Mutating a minibinder against a Streptomyces DUF1579 protein

The target was a DUF1579 domain-containing protein from Streptomyces, and the sequence used may represent just one domain of it. Its binding site combined strands, carrying nonpolar side chains and exposed glycines, with loops bearing prolines, glutamates and a tryptophan. Everything said here about structures and binding comes from computational prediction, with nothing measured.

Target sequence: MSTRTAGQRRRGTSLRTVGAAGLALGMTALLAGPSSAGTRDGNGGPDAASASKTAAHKSSTAAHKKPRGKLPPPPQMREMQRLLGSWKCVEVSPPPPNGIEKTVSYVKVKKAMGGHFSYSTISIEPGTIRARDVTGWNPVDRVYFRQYHDNWGTTSITTSPGWKDGHLVFTGEFIGVSEPDPDGEAEGAHMKLTDDYKWIGPGRFDVTSTVSLPGGGDYPHTAECHSID

Starting binder, 91 residues: MINDILDLMKKDKIKALNLIGELFFNAKDNKDKKKIIKEFKKAVKKKEKEVAKKMKKAKGGSKSKKEKLEEFKEGLILVKIFLYNLKQLLQ

Folding the sequences together gives this model.
């Protein structure tokens, strides 16, 4: 009786029911999350070589004359390099309802645009969701930003101050969309998204994605992510 | 039951969406899951028409009444987004 029931059920939802509805919204949120936070140091060889070339070229060109060289990427993007590589993320909380397969995301994270950004490609099973994600450093607001989009029409723009105590937390908005009418009209709504990436070690992190509805209520989902390089 | 769940969007959006999800996930097969989505889509459209009529009548009415109608309209959009996401699980 003194468990979490009073505090957790003040809004009138059973744990079973919360899990079912959250799964549907959580699939969308998990799409937004894994690419920004994936970590893999050991498989950065080609990308590391590219970064080294870029750095060496910059150094050499700076000594001579610099109207033509690449600009160096923000050093803050080095903190995102652990995310490079290929990842498999399996949703582990809440458990899937009966008759529904676990959600699995496959994520590939690469350096892009001379290391100024990370680009990710994401596919999700079950289903046919395909998504793209871009992460970079905003030097004006001094945050990492993440831009996500998929073939359902979903978008998300989130920001993070960076890693703290093994956590990388992105917060922002998630724009869910409805199925278009026969004439192609679609509607949408803003939802708050918080993605909390917990670093566990090389080749391993967990992500908890929380979607908050307008007017209150949260749907948290956790996935365990492993390098598959 | 469907209309009662949609009206619950006025008071407790999480509970309403969770009840829709419970109906969907507890259905015995994909045929019944598709039927649930179709029935909710029809009911949402009917509620949207009712809200639109009430909003026309509330021209010049109290600000509080207009705000509640707009909030419910937004809630119906959330239901449509939720139904879309559930439908994608069947593909």
């Amino acid at each position: 009786m003194s468990t979490r029931t009073a505090g957790q059920r003040r809004r009138g939802t059973s744990l079973r029911t919360v899990g079912a509805a959250g799964l549907a919204l959580g699939m969308t949120a998990l799409l937004a999350g894994p690419s920004s936070a994936g970590t893999r140091d050991g498989n950065g060889g080609p990308d590391a070589a590219s970064a080294s070339k870029t750095a060496a070229h910059k150094s050499s060109t700076a000594a001579h004359k610099k109207p033509r060289g690449k600009l160096p990427p923000p050093p803050q993007m080095r903190e995102m390099q652990r995310l490079l590589g290929s990842w498999k993320c399996v949703e582990v909380s809440p458990p899937p309802p009966n008759g529904i397969e676990k959600t699995v995301s496959y994520v590939k994270v690469k350096k892009a645009m001379g290391g100024h950004f990370s680009y990710s490609t994401i596919s999700i099973e079950p289903g046919t969701i395909r998504a793209r994600d871009v992460t970079g450093w905003n030097p004006v607001d001094r945050v990492y930003f993440r831009q996500y989009h998929d073939n359902w029409g979903t978008t998300s723009i989130t920001t993070s101050p960076g890693w703290k105590d093994g956590h990388l937390v992105f917060t922002g908005e998630f724009i869910g969309v409805s199925e278009p009418d026969p004439d192609g009209e679609a509607e949408g709504a803003h939802m708050k998204l918080t993605d909390d990436y917990k670093w566990i070690g090389p080749g391993r992190f967990d992500v908890t994605s929380t979607v908050s509805l307008p007017g209150g209520g949260d749907y948290p989902h956790t996935a365990e992510c492993h390098s598959i390089d | 039951m469907i209309n009662d769940i949609l009206d619950l969007m006025k008071k407790d959006k999480i509970k309403a969406l969770n009840l829709i999800g419970e109906l969907f996930f507890n259905a015995k097969d994909n045929k019944d899951k598709k039927k649930i989505i179709k029935e909710f889509k029809k009911a949402v459209k009917k509620k949207e028409k009712e809200v639109a009529k009430k909003m026309k009548k509330a021209k010049g009415g109290s600000k509080s009444k207009k705000e509640k109608l707009e909030e419910f309209k937004e809630g119906l959009i959330l239901v449509k987004i939720f139904l879309y996401n559930l439908k994608q699980l069947l593909q």

In the starting model, binder helix 4 ran along target G176 to E179 and E187 to A189, ending near W152. Helix 2 reached target L213, G217, Y219, P97 and I100, while K41 in helix 3 formed a salt bridge with target E179. Each mutant was made from the best design so far and compared with it. Mutations always refer to the binder.

The first mutant was I77V, in helix 4, where the isoleucine lay against target E187 and G188. It was predicted to be neutral and was not kept. Valine reached the same residues, so the extra carbon of isoleucine apparently added little.

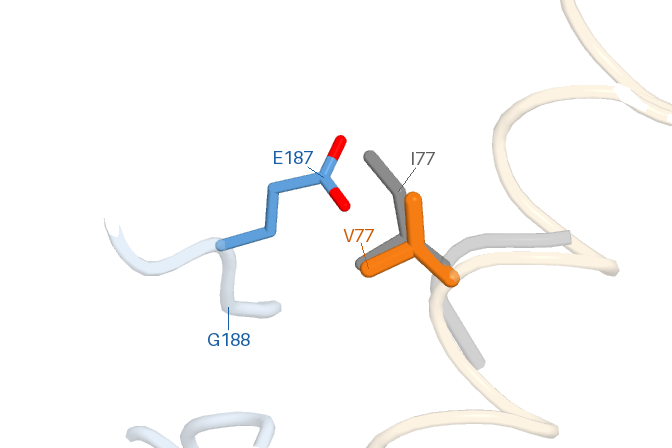
I77V beside target E187 and G188, with the old side chain in gray, the new one in orange and target residues in blue. These views use one predicted model apiece and draw its polar contacts as dashes; the discussion ignores those that don't recur across predictions.

Y84N+L86F changed two helix 4 residues. Y84 rested on target V177, S178 and E179, while L86 only grazed target A24. The pair left predicted binding about the same and was set aside. The binder repositioned, with N84 touching target W152, S178 and E179 and hydrogen bonding to the V177 backbone, and F86 making no lasting contact. Binder K45 gained a salt bridge to target D181, while binder N85 left W152. The new polar contacts may have compensated for the missing tyrosine ring.

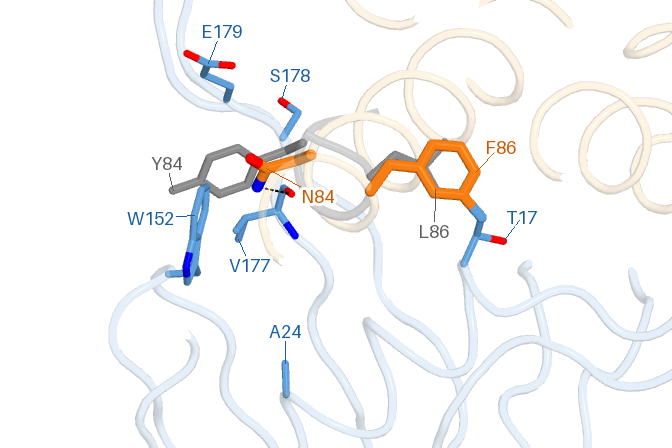
Y84N+L86F with target A24, W152, V177, S178 and E179.

Q88F replaced a glutamine near the end of helix 4 that leaned on target W152. It too was predicted to be neutral, and the starting design stayed in place. In a shifted arrangement, phenylalanine touched both W152 and target I129, but the added nonpolar contact brought no evident advantage.

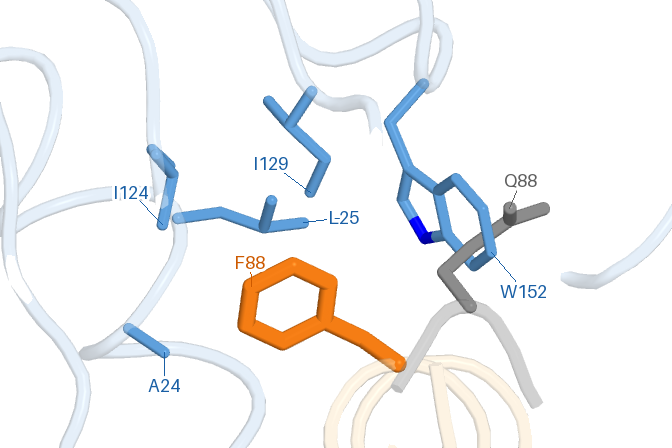
Q88F with target I129, W152 and nearby residues.

K56E+Q88N reversed a charge in helix 3, where K56 had no persistent target contact, and shortened the glutamine lying against target W152. This mutant outperformed the starting design in silico and became the best design so far. N88 still touched W152, and E56 stayed clear of the target. The contacts did not explain the gain, and neither mutation was tested alone, so both were carried forward without individual credit.

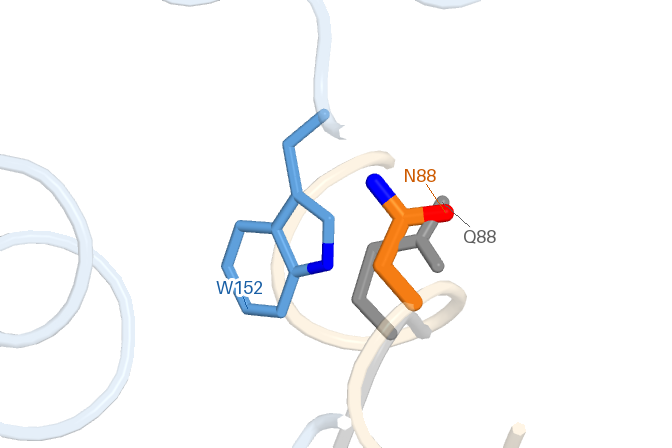
Q88N next to target W152.

Y84A cut back the tyrosine covering target V177, S178 and E179 to a methyl group. It was predicted to diminish binding sharply and was dropped. Alanine reached only S178, and binder N85 and L89 both lost touch with target W152. Since asparagine had been tolerated here alongside L86F, a ring did not seem essential. More likely, the position needed a side chain able to engage this stretch, through either broad packing or a hydrogen bond.

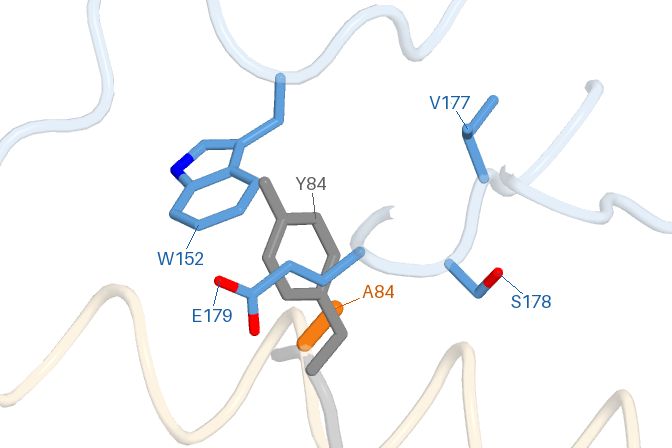
Y84A with target W152, V177, S178 and E179.

L89E put a charge near the tip of helix 4, where the leucine sat among target L23, M27, P126 and W152. The change was expected to hurt binding and was discarded. Glutamate retained only W152, the binder moved, and its F25 came away from target P97. A carboxylate is costly to shield from water, which probably made it a poor match for these nonpolar neighbors.

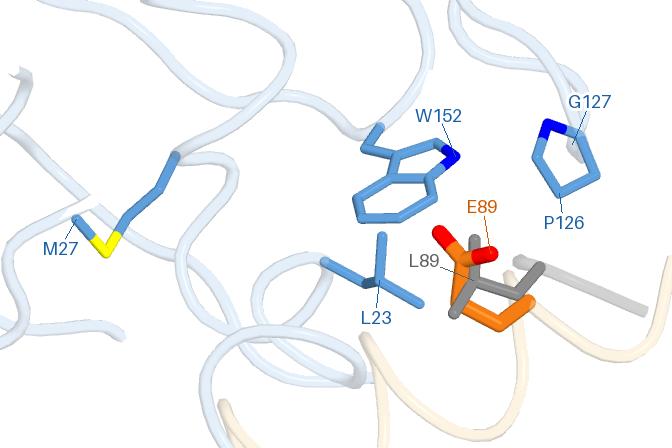
L89E with target L23, M27, P126, G127 and W152.

K45R+N88I altered a helix 3 lysine, by then salt-bridged to target D181, and the asparagine beside target W152. The combination underperformed in silico and was not adopted. R45 preserved the salt bridge, and I88 touched target I129 as well as W152. However, the binder settled differently, losing the hydrogen bond from its N18 to target Y219, along with the contacts of its N85 with W152 and its L89 with P126. Those losses may have outweighed the new packing, though neither mutation could be blamed individually.

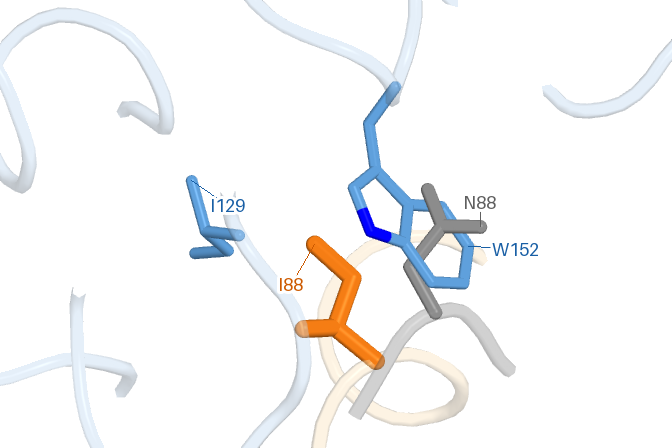
N88I with target I129 and W152.

L17S, in helix 2, replaced a leucine that lightly brushed target A21, L25, L213 and Y219. Predicted binding was essentially unchanged, and the leucine was retained. Serine still skimmed A21 and Y219. Such loose contacts had probably contributed little to begin with.

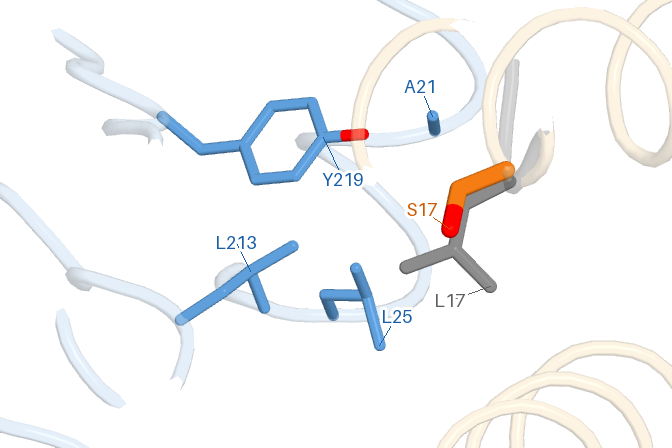
L17S with target A21, L25, L213 and Y219.

E48M removed a helix 3 negative charge that sat close to target E187, itself negative. The mutation was predicted to be neutral and was not taken further. Methionine made only faint contact with E187, and binder K80 gained contact with target S178. Any repulsion between the glutamates may have been weak, perhaps softened by water or by the salt bridge between K80 and E187.

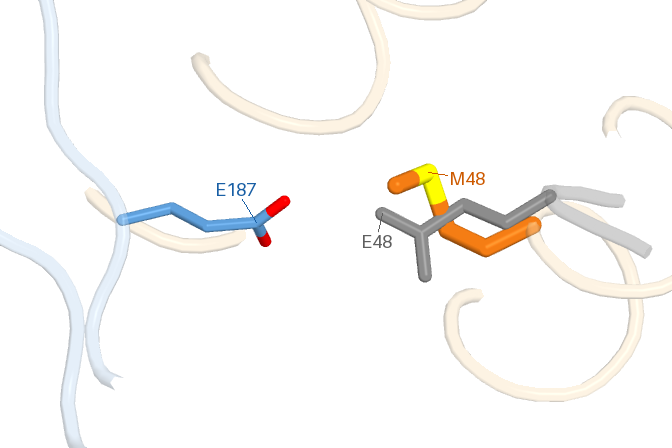
E48M near target E187.

N85R lengthened a helix 4 residue that touched target A24 and W152 and hydrogen bonded to the A24 backbone. It was predicted to boost binding, and it joined K56E+Q88N in the best design so far. The binder adjusted its position, and arginine lay against W152 while hydrogen bonding to target T154 on a strand. Arginine can rest its long chain and flat charged tip on an aromatic ring and still donate hydrogen bonds, a combination that plausibly suited this spot.

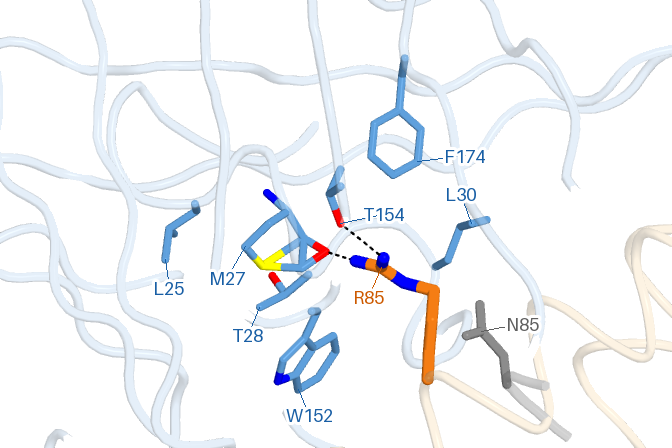
N85R with target T28, W152, T154, F174 and neighboring residues.

K80Q+N88G changed the helix 4 lysine paired with target E187 and removed the side chain touching target W152. Together they were predicted to be deleterious, and neither was kept. Q80 made only glancing contact with target S178 and E187, while G88 formed a backbone-to-backbone hydrogen bond with target T128. In the rearranged complex, binder R85 gained a salt bridge to target D150 and binder Y84 reached W152, but R85 and L89 both left that tryptophan, and binder F25 left target P97. The lost E187 salt bridge, the disturbed packing or glycine's tendency to loosen helices could each have contributed.

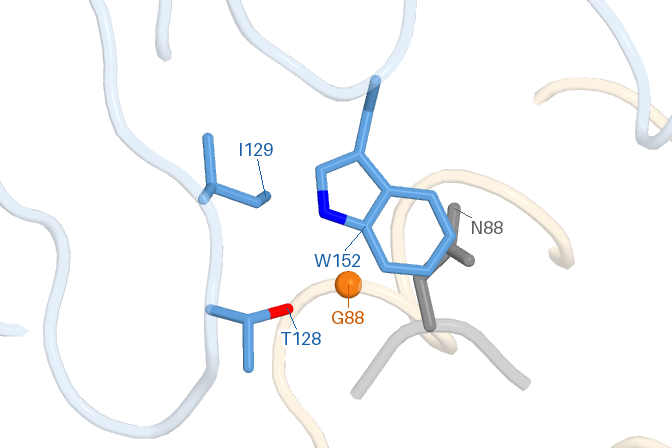
N88G with target T128, I129 and W152.

I14V trimmed a helix 2 isoleucine that contacted target L213, G217, D218 and Y219. It was expected neither to help nor to hurt, and was left out. Valine held on to G217 and Y219. Binder N18 lost its hydrogen bond to Y219, while binder K13 gained one to the backbone of target P214, an exchange that may have roughly balanced.

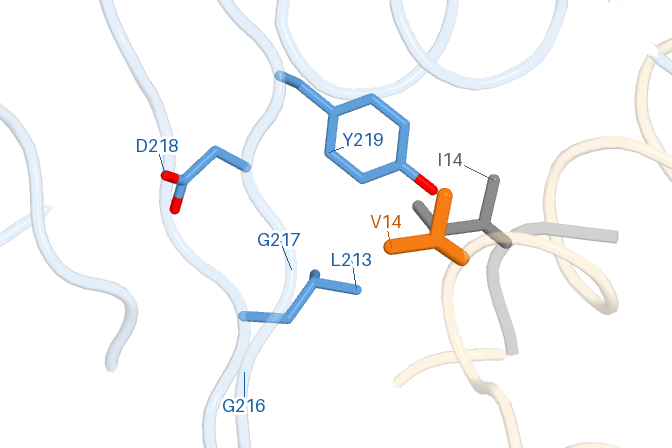
I14V with target L213, G216, G217, D218 and Y219.

I14V+E22D combined that same trimming with a shorter acid at helix 2 position 22, where the glutamate had no stable target partner. The pair performed about as well in silico as the best design so far and did not replace it. V14 again touched target G217 and Y219, and D22 found no steady partner, consistent with both changes being minor.

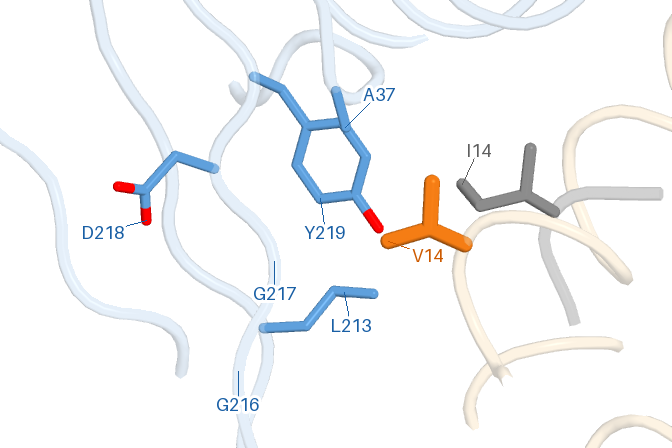
I14V with target L213, G217, D218, Y219 and nearby residues.

R85Y exchanged the arginine engaging target W152 and T154 for an aromatic residue. The predicted effect was strongly deleterious, so arginine stayed. Tyrosine lay against target L23 and A24 instead, the binder shifted, and its L89 also lost W152. Both asparagine and arginine had touched that tryptophan while making a hydrogen bond, and the stiff, bulky ring apparently could not fit in a way that did either.

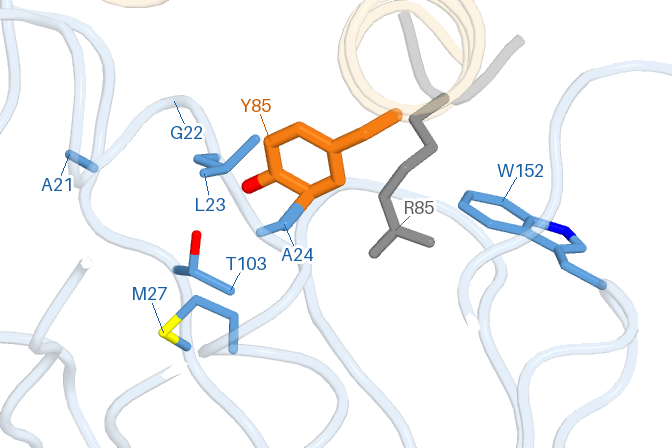
R85Y with target L23, A24, W152 and surrounding residues.

E22D alone shortened the helix 2 glutamate that lacked a steady contact. It was predicted to be neutral and was not retained. This time aspartate touched and hydrogen bonded to target T17. That bond had not appeared in I14V+E22D, so it may have been too marginal to matter.

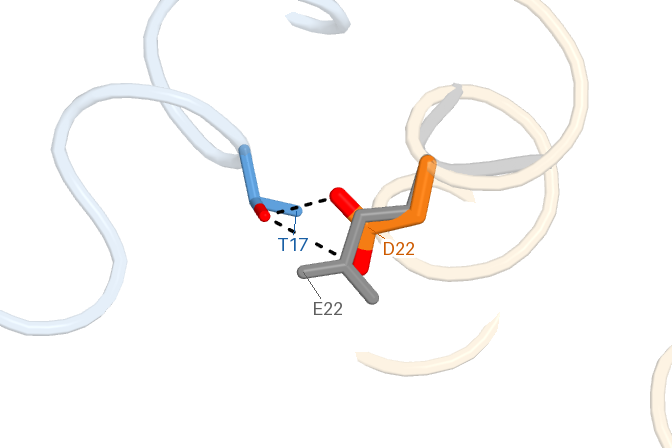
E22D beside target T17, with the old binder superimposed on the new pose.

The best design overall carried K56E+N85R+Q88N. It far outperformed the starting design in silico, and its interface was predicted with confidence.

Final binder sequence: MINDILDLMKKDKIKALNLIGELFFNAKDNKDKKKIIKEFKKAVKKKEKEVAKKMEKAKGGSKSKKEKLEEFKEGLILVKIFLYRLKNLLQ

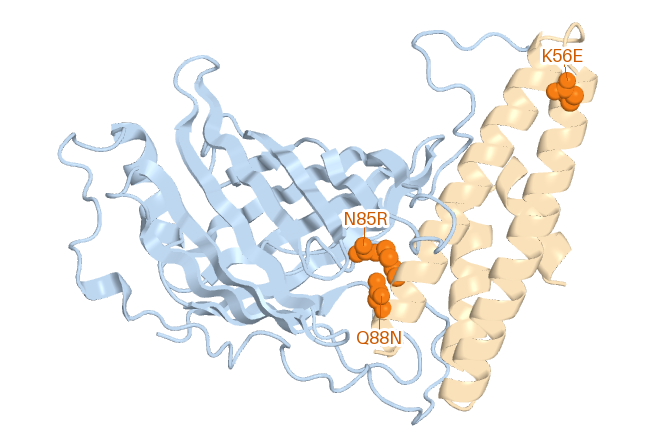
The whole final complex, with the target in pale blue, the binder in pale orange and side chains that differ from the start as orange spheres.

Taken together, the predictions favored a binder whose helix 4 engaged target W152 and the V177 to E179 stretch. They favored arginine at binder position 85, reaching W152 and T154, and a nonpolar leucine at 89, against target P126 and W152. Position 84 did well with tyrosine, and tolerated hydrogen-bonding asparagine in a double mutant. Asparagine at 88 was favored in combination with E56, while larger nonpolar residues at 88 showed no advantage.

The modelled interface also included binder I81 lying across target G176 to S178, G188 and A189, binder F25 on target P97 and I100, and binder K41, K87 and K80 pairing with target E179 and E187. None of these was mutated alone, so their individual value remained untested. Binder positions 14, 17, 22, 48 and 77 tolerated the substitutions tried without predicted gain. The predictions argued most strongly against alanine at 84 and tyrosine at 85, and also against glutamate at 89 and the pairs K45R+N88I and K80Q+N88G.